# A nanobody against a Chryseobacterium DUF4361 domain-containing protein

The nanobody covered an exposed strand and a neighbouring, largely hydrophobic helical patch on a DUF4361 domain-containing protein from Chryseobacterium. All structures and outcomes here were computed, not measured.

Target: MACSCTSQKKNDAYIKEIDHQVHLLDSGTGLKKETIISGIGDGEKDRTVFTVSLIYNPGQPEYIKIEKKIDADYTYNNQFYYINQKLVKAKIDRKSNTNSETDYSVEYYLQRNTCIETINEDPEKSDCRKIKADSETALLDVFPLLPGNLK

Starting nanobody: EVQLVESGGGVVQPGGSLRLSCAASGFTYDDYDDYWYRQAAGIERELIASIGSDGSTDYVDSVKGRFTISRDNSENTMYLQMNSLRAEDTGLYYCARLTRLPLGSDEGERVYRMYWGQGTLVTVSS

Predicted complex (target, then binder):
Amino acid sequence: MACSCTSQKKNDAYIKEIDHQVHLLDSGTGLKKETIISGIGDGEKDRTVFTVSLIYNPGQPEYIKIEKKIDADYTYNNQFYYINQKLVKAKIDRKSNTNSETDYSVEYYLQRNTCIETINEDPEKSDCRKIKADSETALLDVFPLLPGNLK
Amino acid sequence: EVQLVESGGGVVQPGGSLRLSCAASGFTYDDYDDYWYRQAAGIERELIASIGSDGSTDYVDSVKGRFTISRDNSENTMYLQMNSLRAEDTGLYYCARLTRLPLGSDEGERVYRMYWGQGTLVTVSS
């Protein structure tokens, strides 16, 4: 009881700080946006398998957002937020392009590579390990464009 | 019409060498960066080497000193020289080219296209 209450109050302060940084990356001024349209390996198909956007303020490059959009049987819009390339927030939106499944939307907050809070989680359709893995893949997708990395 | 085609993969013993080639054709842009990626079974592709439009190169730590990326612009071909190969270097090797498109805005939006080859397999086994 007491330990849970103490942890919740610390998590609330951390979550509020993350929400502030997320707001700056979603709605701030002076943001740079770099978008990669990734194609299939034959080079002749102009169909986009996915689009990945790196968003950050050049004055505060330790805070980045990666938005990955995938359009297939499902439409995914995954938004990942990082501090020093460590995931702190994920917003996952999936719309079924068929009539047989429901849409869903879930949000994760992370601290020290651990999910500490989730919003609208359906345990059968979401998985913190998968979201962490997906966020690492998103970092790899934009790695050539990251500030201060391989150039 | 745009293509990247890798070649030179094969089976080698630990400590051996391979040279991979990536032939590019059909590109109309001259401002591009070229990359080598590799993918071991069951994991995502990883970027291992880059060569920029200005010829600058960079490498991840695990391959520094063993691998060398180079490009011959007159032949529109890039290379990856792999020396001192180890079992953990086993995987599919992909070349990739990042080109800047004439899209986006003047005020901080840039749009790029990443092109990928089909991959060439490198197996390092004793």
């Amino acid at each position: 009881m007491a330990c849970s209450c103490t942890s919740q109050k610390k998590n609330d302060a951390y979550i509020k700080e993350i929400d502030h940084q997320v707001h700056l990356l979603d709605s701030g001024t002076g943001l740079k946006k770099e978008t990669i349209i990734s194609g299939i390996g034959d080079g002749e198909k102009d169909r986009t398998v996915f689009t990945v956007s790196l968003i950050y303020n050049p004055g505060q490059p330790e805070y980045i957002k990666i938005e990955k959009k995938i359009d297939a049987d499902y439409t995914y819009n995954n938004q990942f937020y990082y501090i020093n390339q460590k995931l702190v927030k994920a917003k996952i939106d999936r719309k079924s392009n068929t009539n047989s499944e429901t849409d869903y939307s879930v949000e994760y907050y992370l601290q020290r590579n651990t999910c500490i809070e989730t919003i609208n989680e359906d345990p059968e359709k979401s998985d913190c390990r998968k979201i962490k893995a997906d966020s690492e893949t998103a970092l790899l997708d934009v790695f050539p464009l990251l500030p201060g990395n391989l150039k | 019409e745009v293509q990247l085609v890798e070649s030179g993969g094969g089976v080698v013993q630990p400590g051996g060498s391979l040279r991979l080639s990536c032939a590019a054709s059909g590109f109309t842009y001259d401002d591009y960066d070229d990359y080598w990626y590799r993918q071991a079974a069951g994991i995502e592709r990883e970027l291992i080497a880059s060569i920029g439009s200005d010829g600058s190169t960079d490498y991840v730590d695990s391959v520094k000193g063993r691998f060398t990326i180079s490009r011959d612009n007159s032949e529109n071909t890039m290379y990856l020289q792999m020396n001192s190969l180890r079992a953990e270097d086993t995987g599919l090797y992909y070349c990739a080219r990042l080109t800047r498109l004439p899209l986006g805005s003047d005020e901080g939006e840039r749009v790029y296209r990443m092109y990928w080859g089909q991959g060439t397999l490198v197996t390092v086994s004793s």

The binder's CDR3 paired backbone to backbone with target Lys33, Thr35 and Ile37, while other binder side chains covered target Phe143, Pro144, Leu145 and Leu150. Numbering is sequential along each chain. Below, changed residues are always the binder's, and those they touched are the target's.

## Trial 1: Tyr35Phe, Ser50Asp, Tyr112Ile, Arg113Gln

Phenylalanine went in place of Tyr35 (on Pro144), aspartate of Ser50 (grazing Leu150), isoleucine of Tyr112 (on Glu34 and Leu145) and glutamine of Arg113 (salt-bridged to Asp46). The design came out behind the start in the prediction. Those contacts disappeared, probably outweighing new ones at the binder's N-terminus.

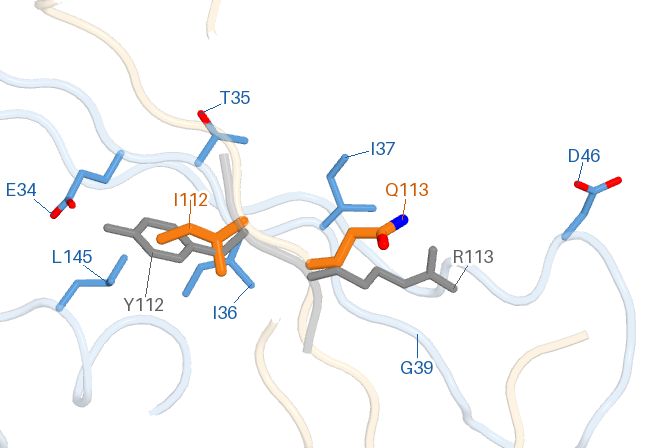
Tyr112Ile and Arg113Gln near target Glu34, Asp46 and Leu145, with old side chains gray, new ones orange and target residues blue. Here and below, any dashes link polar atoms that lie close in one sampled model; the text follows the consensus of the predictions, so the two can differ.

## Trial 2: Glu107Pro, Arg113Glu, Met114Gln

Proline went in place of Glu107 (no stable contact), glutamate of Arg113 (on Ile37 and Asp46) and glutamine of Met114 (backbone-paired with Ile37). The modelled interface improved, making this the best design so far. Glu113 lost the salt bridge but reached Ile40. Gln114 added packing against Ile36 and Ser38 and a hydrogen bond to Ser38, a plausible source of the gain.

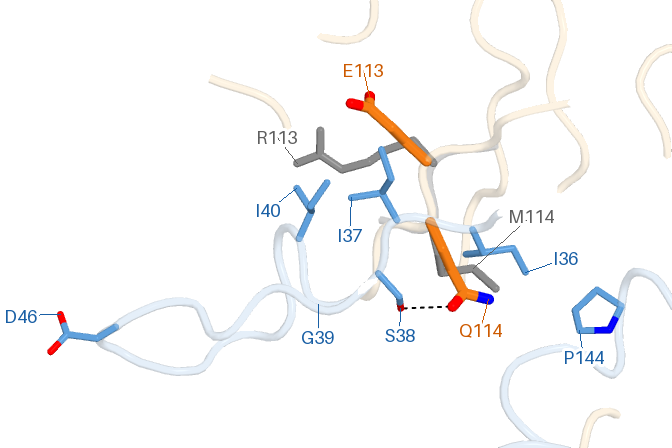
Met114Gln and Arg113Glu near target Ile36, Ser38 and Ile40.

## Trial 3: Ser50Phe, Asp58Gln, Arg110Ile, Tyr112Phe

Beside Leu150, phenylalanine went in place of Ser50 and glutamine of Asp58; beside Glu34, isoleucine replaced Arg110 and phenylalanine Tyr112. The set was predicted to be neutral. The binder shifted and positions 50 and 58 reached Phe143, perhaps offsetting the lost Leu150 packing and Arg110's salt bridge to Glu34. Trial 2's design stayed.

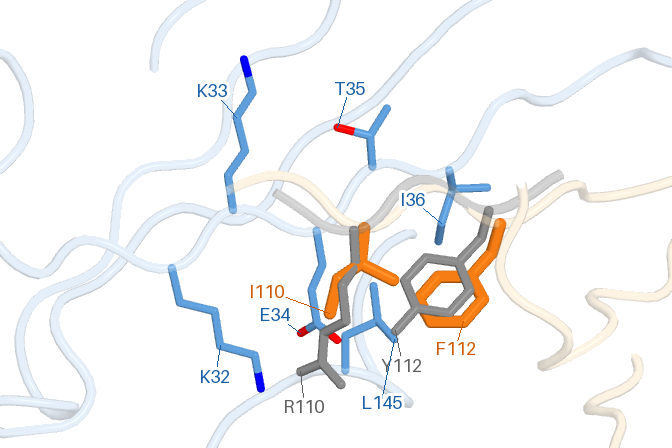
Tyr112Phe and Arg110Ile near target Glu34 and Leu145.

## Trial 4: Tyr112Met, Glu113Met, Tyr115Ile

This trial put methionine in place of both Tyr112 (on Glu34, Ile36 and Leu145) and Glu113 (on Ile40), and isoleucine in place of Tyr115 (also on Ile40). The modelled interface deteriorated. Met112 kept the tyrosine's partners, but both Ile40 contacts were lost, a likely cost.

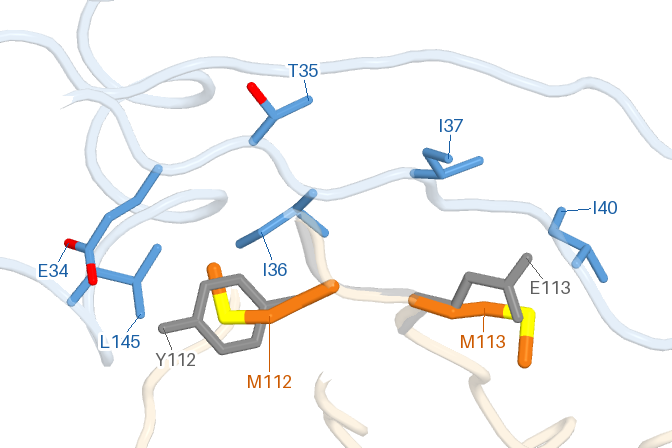
Tyr112Met and Glu113Met near target Glu34, Ile40 and Leu145.

## Trial 5: Asp58Glu, Glu109Asn, Gln114Met

Glutamate went in place of Asp58 (on Leu150), asparagine of Glu109 (hydrogen-bonded to Thr35) and methionine of Gln114 (on Ile36 and Ser38). The changes were predicted to be strongly deleterious. The binder moved and those contacts vanished. Methionine resembles glutamine in length but lacks its hydrogen-bonding amide, which may have contributed.

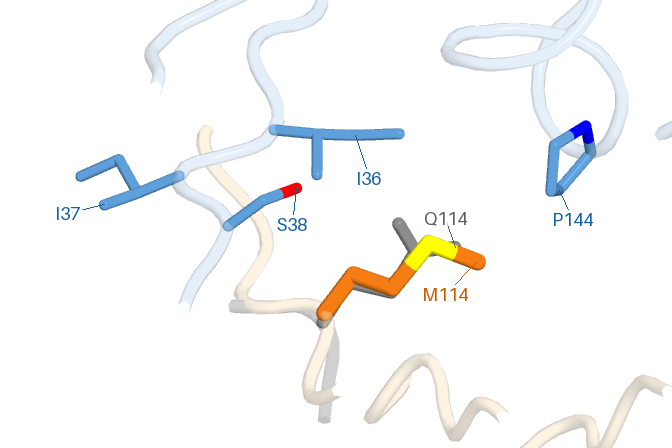
Gln114Met near target Ile36 and Ser38.

## Trial 6: Asp58Trp, Leu103Gly, Val111Thr

Next came tryptophan in place of Asp58 (on Leu150), glycine of Leu103 (no stable contact) and threonine of Val111 (on Ile37). This came out ahead in the prediction and became the best design so far. Trp58 lay against Phe143 and Lys151, while Thr111, branched like valine, kept Ile37. The broad indole probably covered this hydrophobic patch better than a carboxylate.

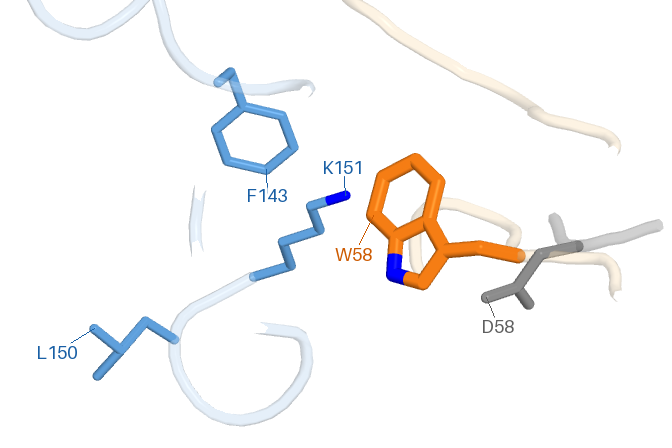
Asp58Trp near target Phe143, Leu150 and Lys151.

## Trial 7: Arg110Ser, Glu113Met, Gln114Met

Serine went in place of Arg110 (backbone-paired with Lys33 and Thr35), and methionine of both Glu113 (grazing Ile37) and Gln114 (on Ile36 and Ser38). The design fell behind in the prediction. Backbone pairing survived and Met113 packed against Ile37, so the loss of glutamine's side-chain contacts seemed the likeliest cause.

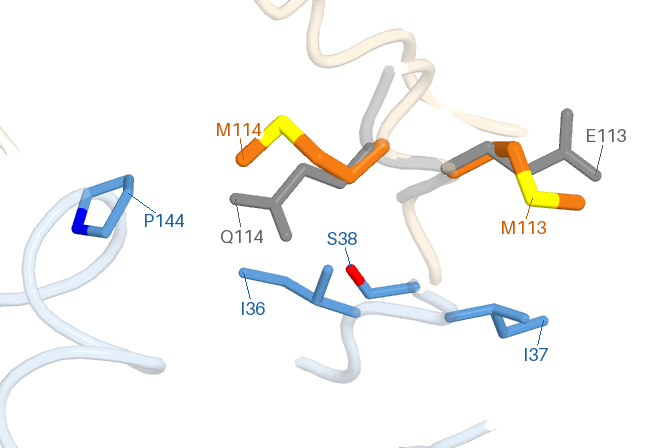
Gln114Met and Glu113Met near target Ile36, Ile37 and Ser38.

## Trial 8: Gly108Tyr, Thr111Tyr, Tyr112Asn

Tyrosine went in place of both Gly108 (backbone-paired with Lys33) and Thr111 (on Ile37), and asparagine of Tyr112 (on Glu34 and Leu145). The modelled interface deteriorated sharply. The binder shifted, neither new tyrosine found a lasting partner, and position 112 lost its backbone bond to Thr35, suggesting the strands had partly separated.

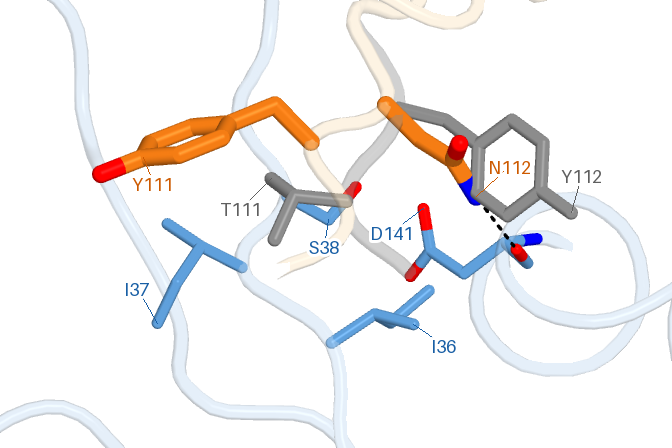
Tyr112Asn and Thr111Tyr near target Ile36 and Ile37, with the old binder laid onto the new pose.

## Trial 9: Gly108Asn, Thr111Glu, Gln114Met

The changes were asparagine in place of Gly108 (paired with Lys33), glutamate of Thr111 (on Ile37) and methionine of Gln114 (on Ile36 and Ser38). They were predicted to be deleterious. Backbone bonds held, but those side-chain contacts at 111 and 114 went, probably leaving the strand less well supported.

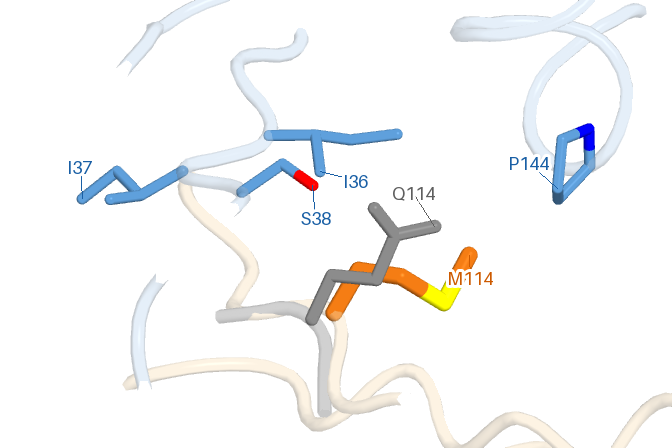
Gln114Met beside target Ile36, Ile37 and Ser38.

## Trial 10: Gly108Asp, Thr111Ser, Tyr112Phe, Glu113Val

Aspartate went in place of Gly108 (paired with Lys33), serine of Thr111 (on Ile37), phenylalanine of Tyr112 (hydrogen-bonded to Glu34) and valine of Glu113 (grazing Ile37). This came out behind in the prediction. Ser111 lost the Ile37 packing and Phe112 the hydrogen bond, so a missing methyl and hydroxyl may both have mattered.

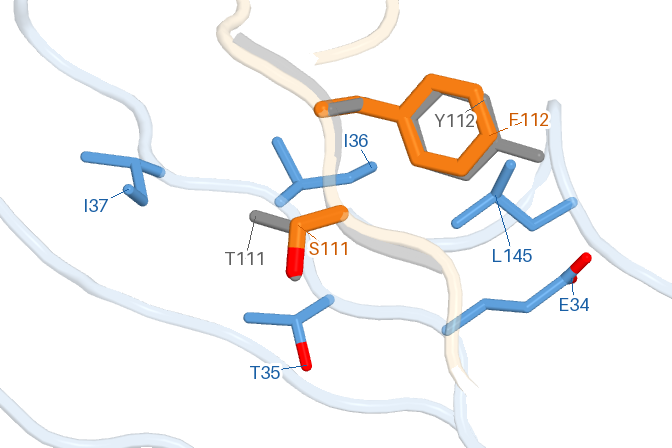
Tyr112Phe and Thr111Ser near target Glu34 and Ile37.

## Trial 11: Gly108Asn, Glu109Asn, Thr111Asn

Asparagine went in place of Gly108 and Glu109 (both contacting Lys33) and of Thr111 (on Ile37). The modelled interface deteriorated markedly. Asn108 kept its backbone bond, but Asn109 only brushed Lys33 and Asn111 left Ile37. New backbone bonds to target Ile40 apparently could not compensate.

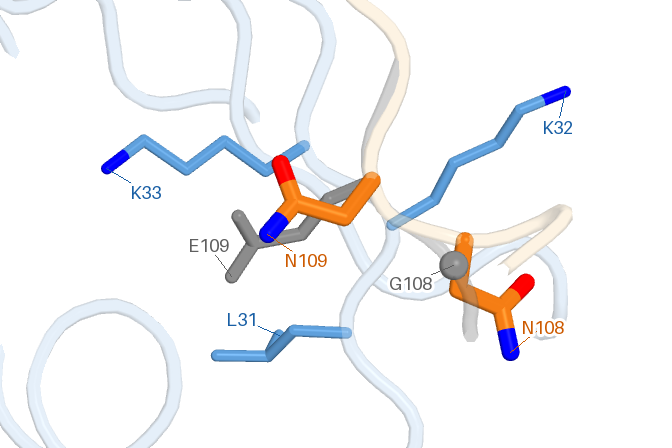
Gly108Asn and Glu109Asn near target Lys32 and Lys33.

## Trial 12: Tyr29Asp, Trp58Asp, Glu109Asn

This trial put aspartate in place of both Tyr29 (no stable contact) and Trp58 (on Phe143 and Lys151), and asparagine in place of Glu109 (on Lys33). It came out far behind in the prediction. Asp58 and Asn109 merely skimmed the target, so lost packing at either site could have been responsible.

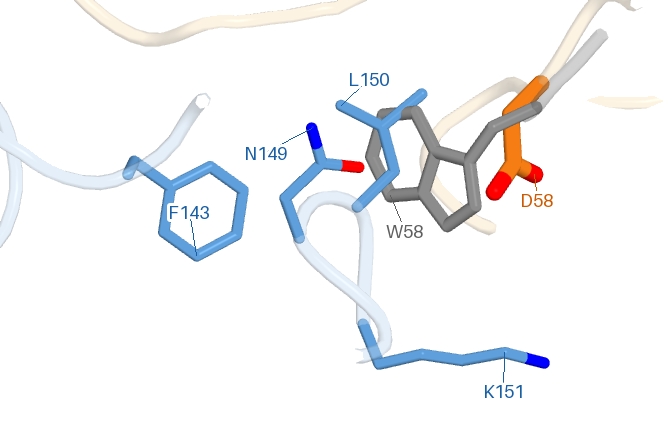
Trp58Asp near target Phe143 and Lys151.

## Trial 13: Tyr29Ser, Leu98Trp, Gly104Ser, Gly108Asn

Serine went in place of Tyr29 and Gly104 (neither in stable contact), tryptophan of Leu98 (on Ile36) and asparagine of Gly108 (paired with Lys33). The set was predicted to be beneficial and was carried forward. Trp98 touched Ile36, Pro144 and Leu145, probably helping by bridging strand and helix. The binder's Trp58 also gained Leu150 and a hydrogen bond to the Asn149 backbone.

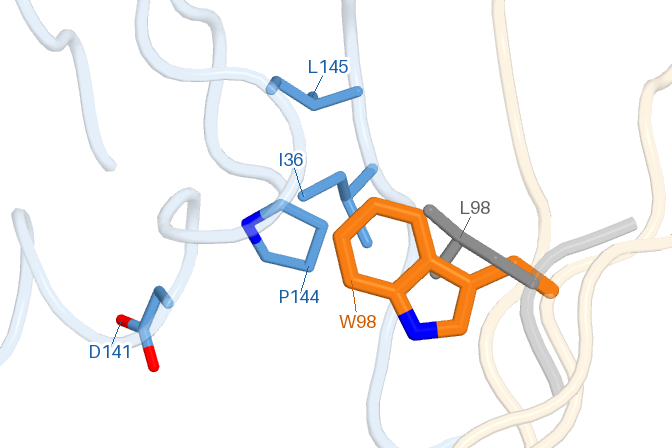
Leu98Trp near target Ile36, Pro144 and Leu145.

## Trial 14: Trp58Ile, Trp98Glu, Arg110Tyr

Isoleucine went in place of Trp58 (on Phe143, Asn149 and Leu150), glutamate of Trp98 (on Ile36, Pro144 and Leu145) and tyrosine of Arg110 (paired with Lys33 and Thr35). The changes were predicted to be strongly deleterious. The binder shifted, Ile58 lost the Asn149 bond and Glu98 kept only Ile36. A charge probably suited that hydrophobic site poorly.

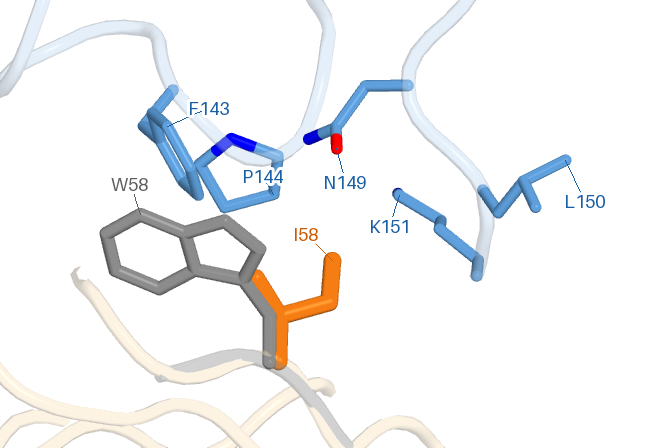
Trp58Ile near target Phe143 and Asn149, with the old binder laid onto the new pose.

## Trial 15: Trp58Ser, Arg110Tyr, Tyr112Val

Next came serine in place of Trp58 (on Phe143, Asn149 and Leu150), tyrosine of the backbone-paired Arg110 and valine of Tyr112 (on Glu34 and Leu145). The design fell far behind in the prediction. Pairing persisted and Tyr110 reached Glu34, but Ser58 lost Phe143 and Val112 lost Leu145, presumably for lack of reach.

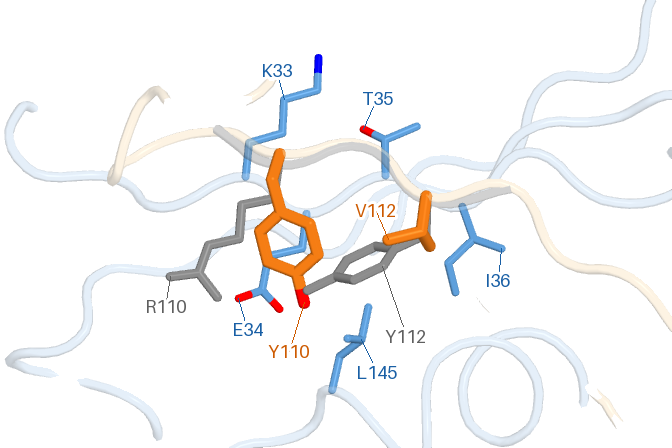
Tyr112Val and Arg110Tyr near target Glu34, Ile36 and Leu145.

## Trial 16: Trp58Asp, Trp98Leu, Gln114Pro

Over the helical patch, aspartate went in place of Trp58 and leucine of Trp98; proline replaced Gln114 (bonded to Ile37 and Ser38). The modelled interface deteriorated. Asp58 kept only Leu150, Leu98 only Leu145, and Pro114, lacking a backbone NH and a side-chain amide, made neither bond. All three losses may have counted.

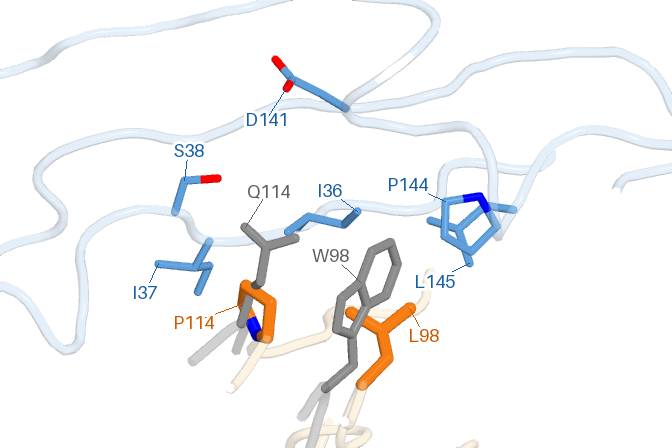
Gln114Pro and Trp98Leu near target Ile37, Ser38 and Leu145.

## Trial 17: Trp58Asp, Trp98Leu, Thr111Glu, Glu113Phe

Aspartate again went in place of Trp58 and leucine of Trp98, with glutamate replacing Thr111 (on Thr35 and Ile37) and phenylalanine Glu113 (on Ile40). This was predicted to be highly deleterious. In a shifted pose Phe113 reached Ile37 and Gly39, but positions 58 and 98 left the helix and 111 loosened, probably the greater effect.

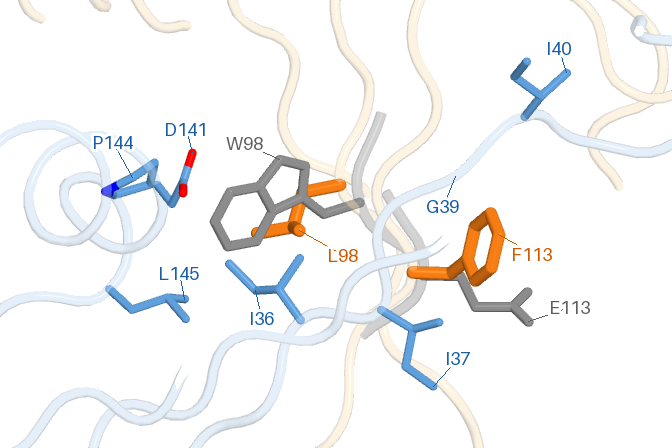
Trp98Leu and Glu113Phe near target Ile36, Ile37 and Gly39.

## Trial 18: Asn108Ser, Tyr112Phe, Gln114Leu

Serine went in place of Asn108 (paired with Lys33), phenylalanine of Tyr112 (on Glu34 and Leu145) and leucine of Gln114 (on Ile36 and Ser38). The modelled interface deteriorated greatly. Phe112 lost Glu34, Leu114 bonded to Ser38 only through backbone, and hydrogen bonds to target Thr137 and Asn149 disappeared. These modest losses did not clearly explain so large a drop.

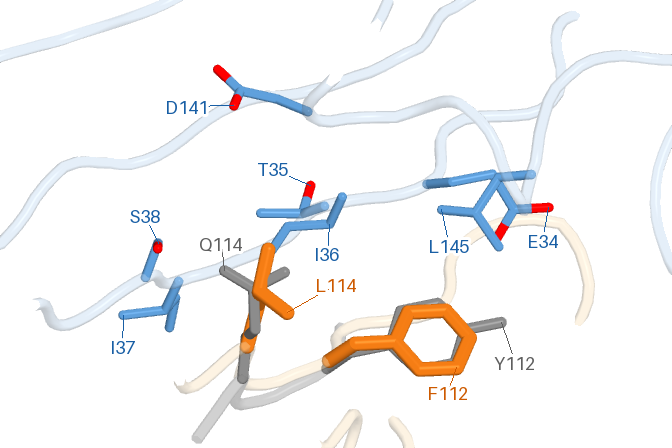
Tyr112Phe and Gln114Leu near target Glu34, Ser38 and Leu145.

## The final design and what the target wants

The best design overall came from trial 13 and also carried the changes of trials 2 and 6. It came out far ahead of the start in the prediction, with a confidently modelled interface.

Final nanobody: EVQLVESGGGVVQPGGSLRLSCAASGFTSDDYDDYWYRQAAGIERELIASIGSDGSTWYVDSVKGRFTISRDNSENTMYLQMNSLRAEDTGLYYCARWTRLPGSSDPNERTYEQYWGQGTLVTVSS

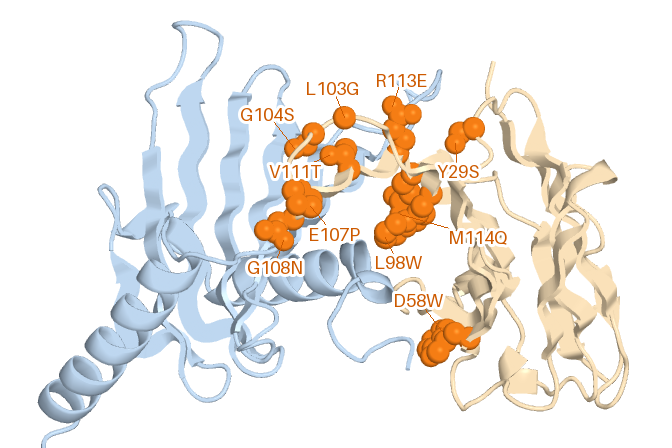
The final complex, with the target pale blue, the binder pale orange and side chains that differ from the start as orange spheres.

The predictions favored a CDR3 whose backbone at 108, 110, 112 and 114 paired with target Lys33, Thr35 and Ile37, supported by suitable side chains. These were a small β-branched residue at 111 against Ile37, tyrosine at 112 spanning Glu34 and Leu145, and glutamine at 114 hydrogen-bonding to Ser38, with binder Glu113 and Tyr115 covering Ile40. Over the hydrophobic patch they favored large aromatics: tryptophan at binder position 58 against Phe143 and Leu150, and at 98 between Ile36, Pro144 and Leu145.

Because changes always came in groups, these individual preferences remain inferences. On that footing, the predictions argued against small or acidic residues at binder positions 58 and 98, unbranched or bulky ones at 111, losing the ring at 112, and methionine, leucine or proline at 114.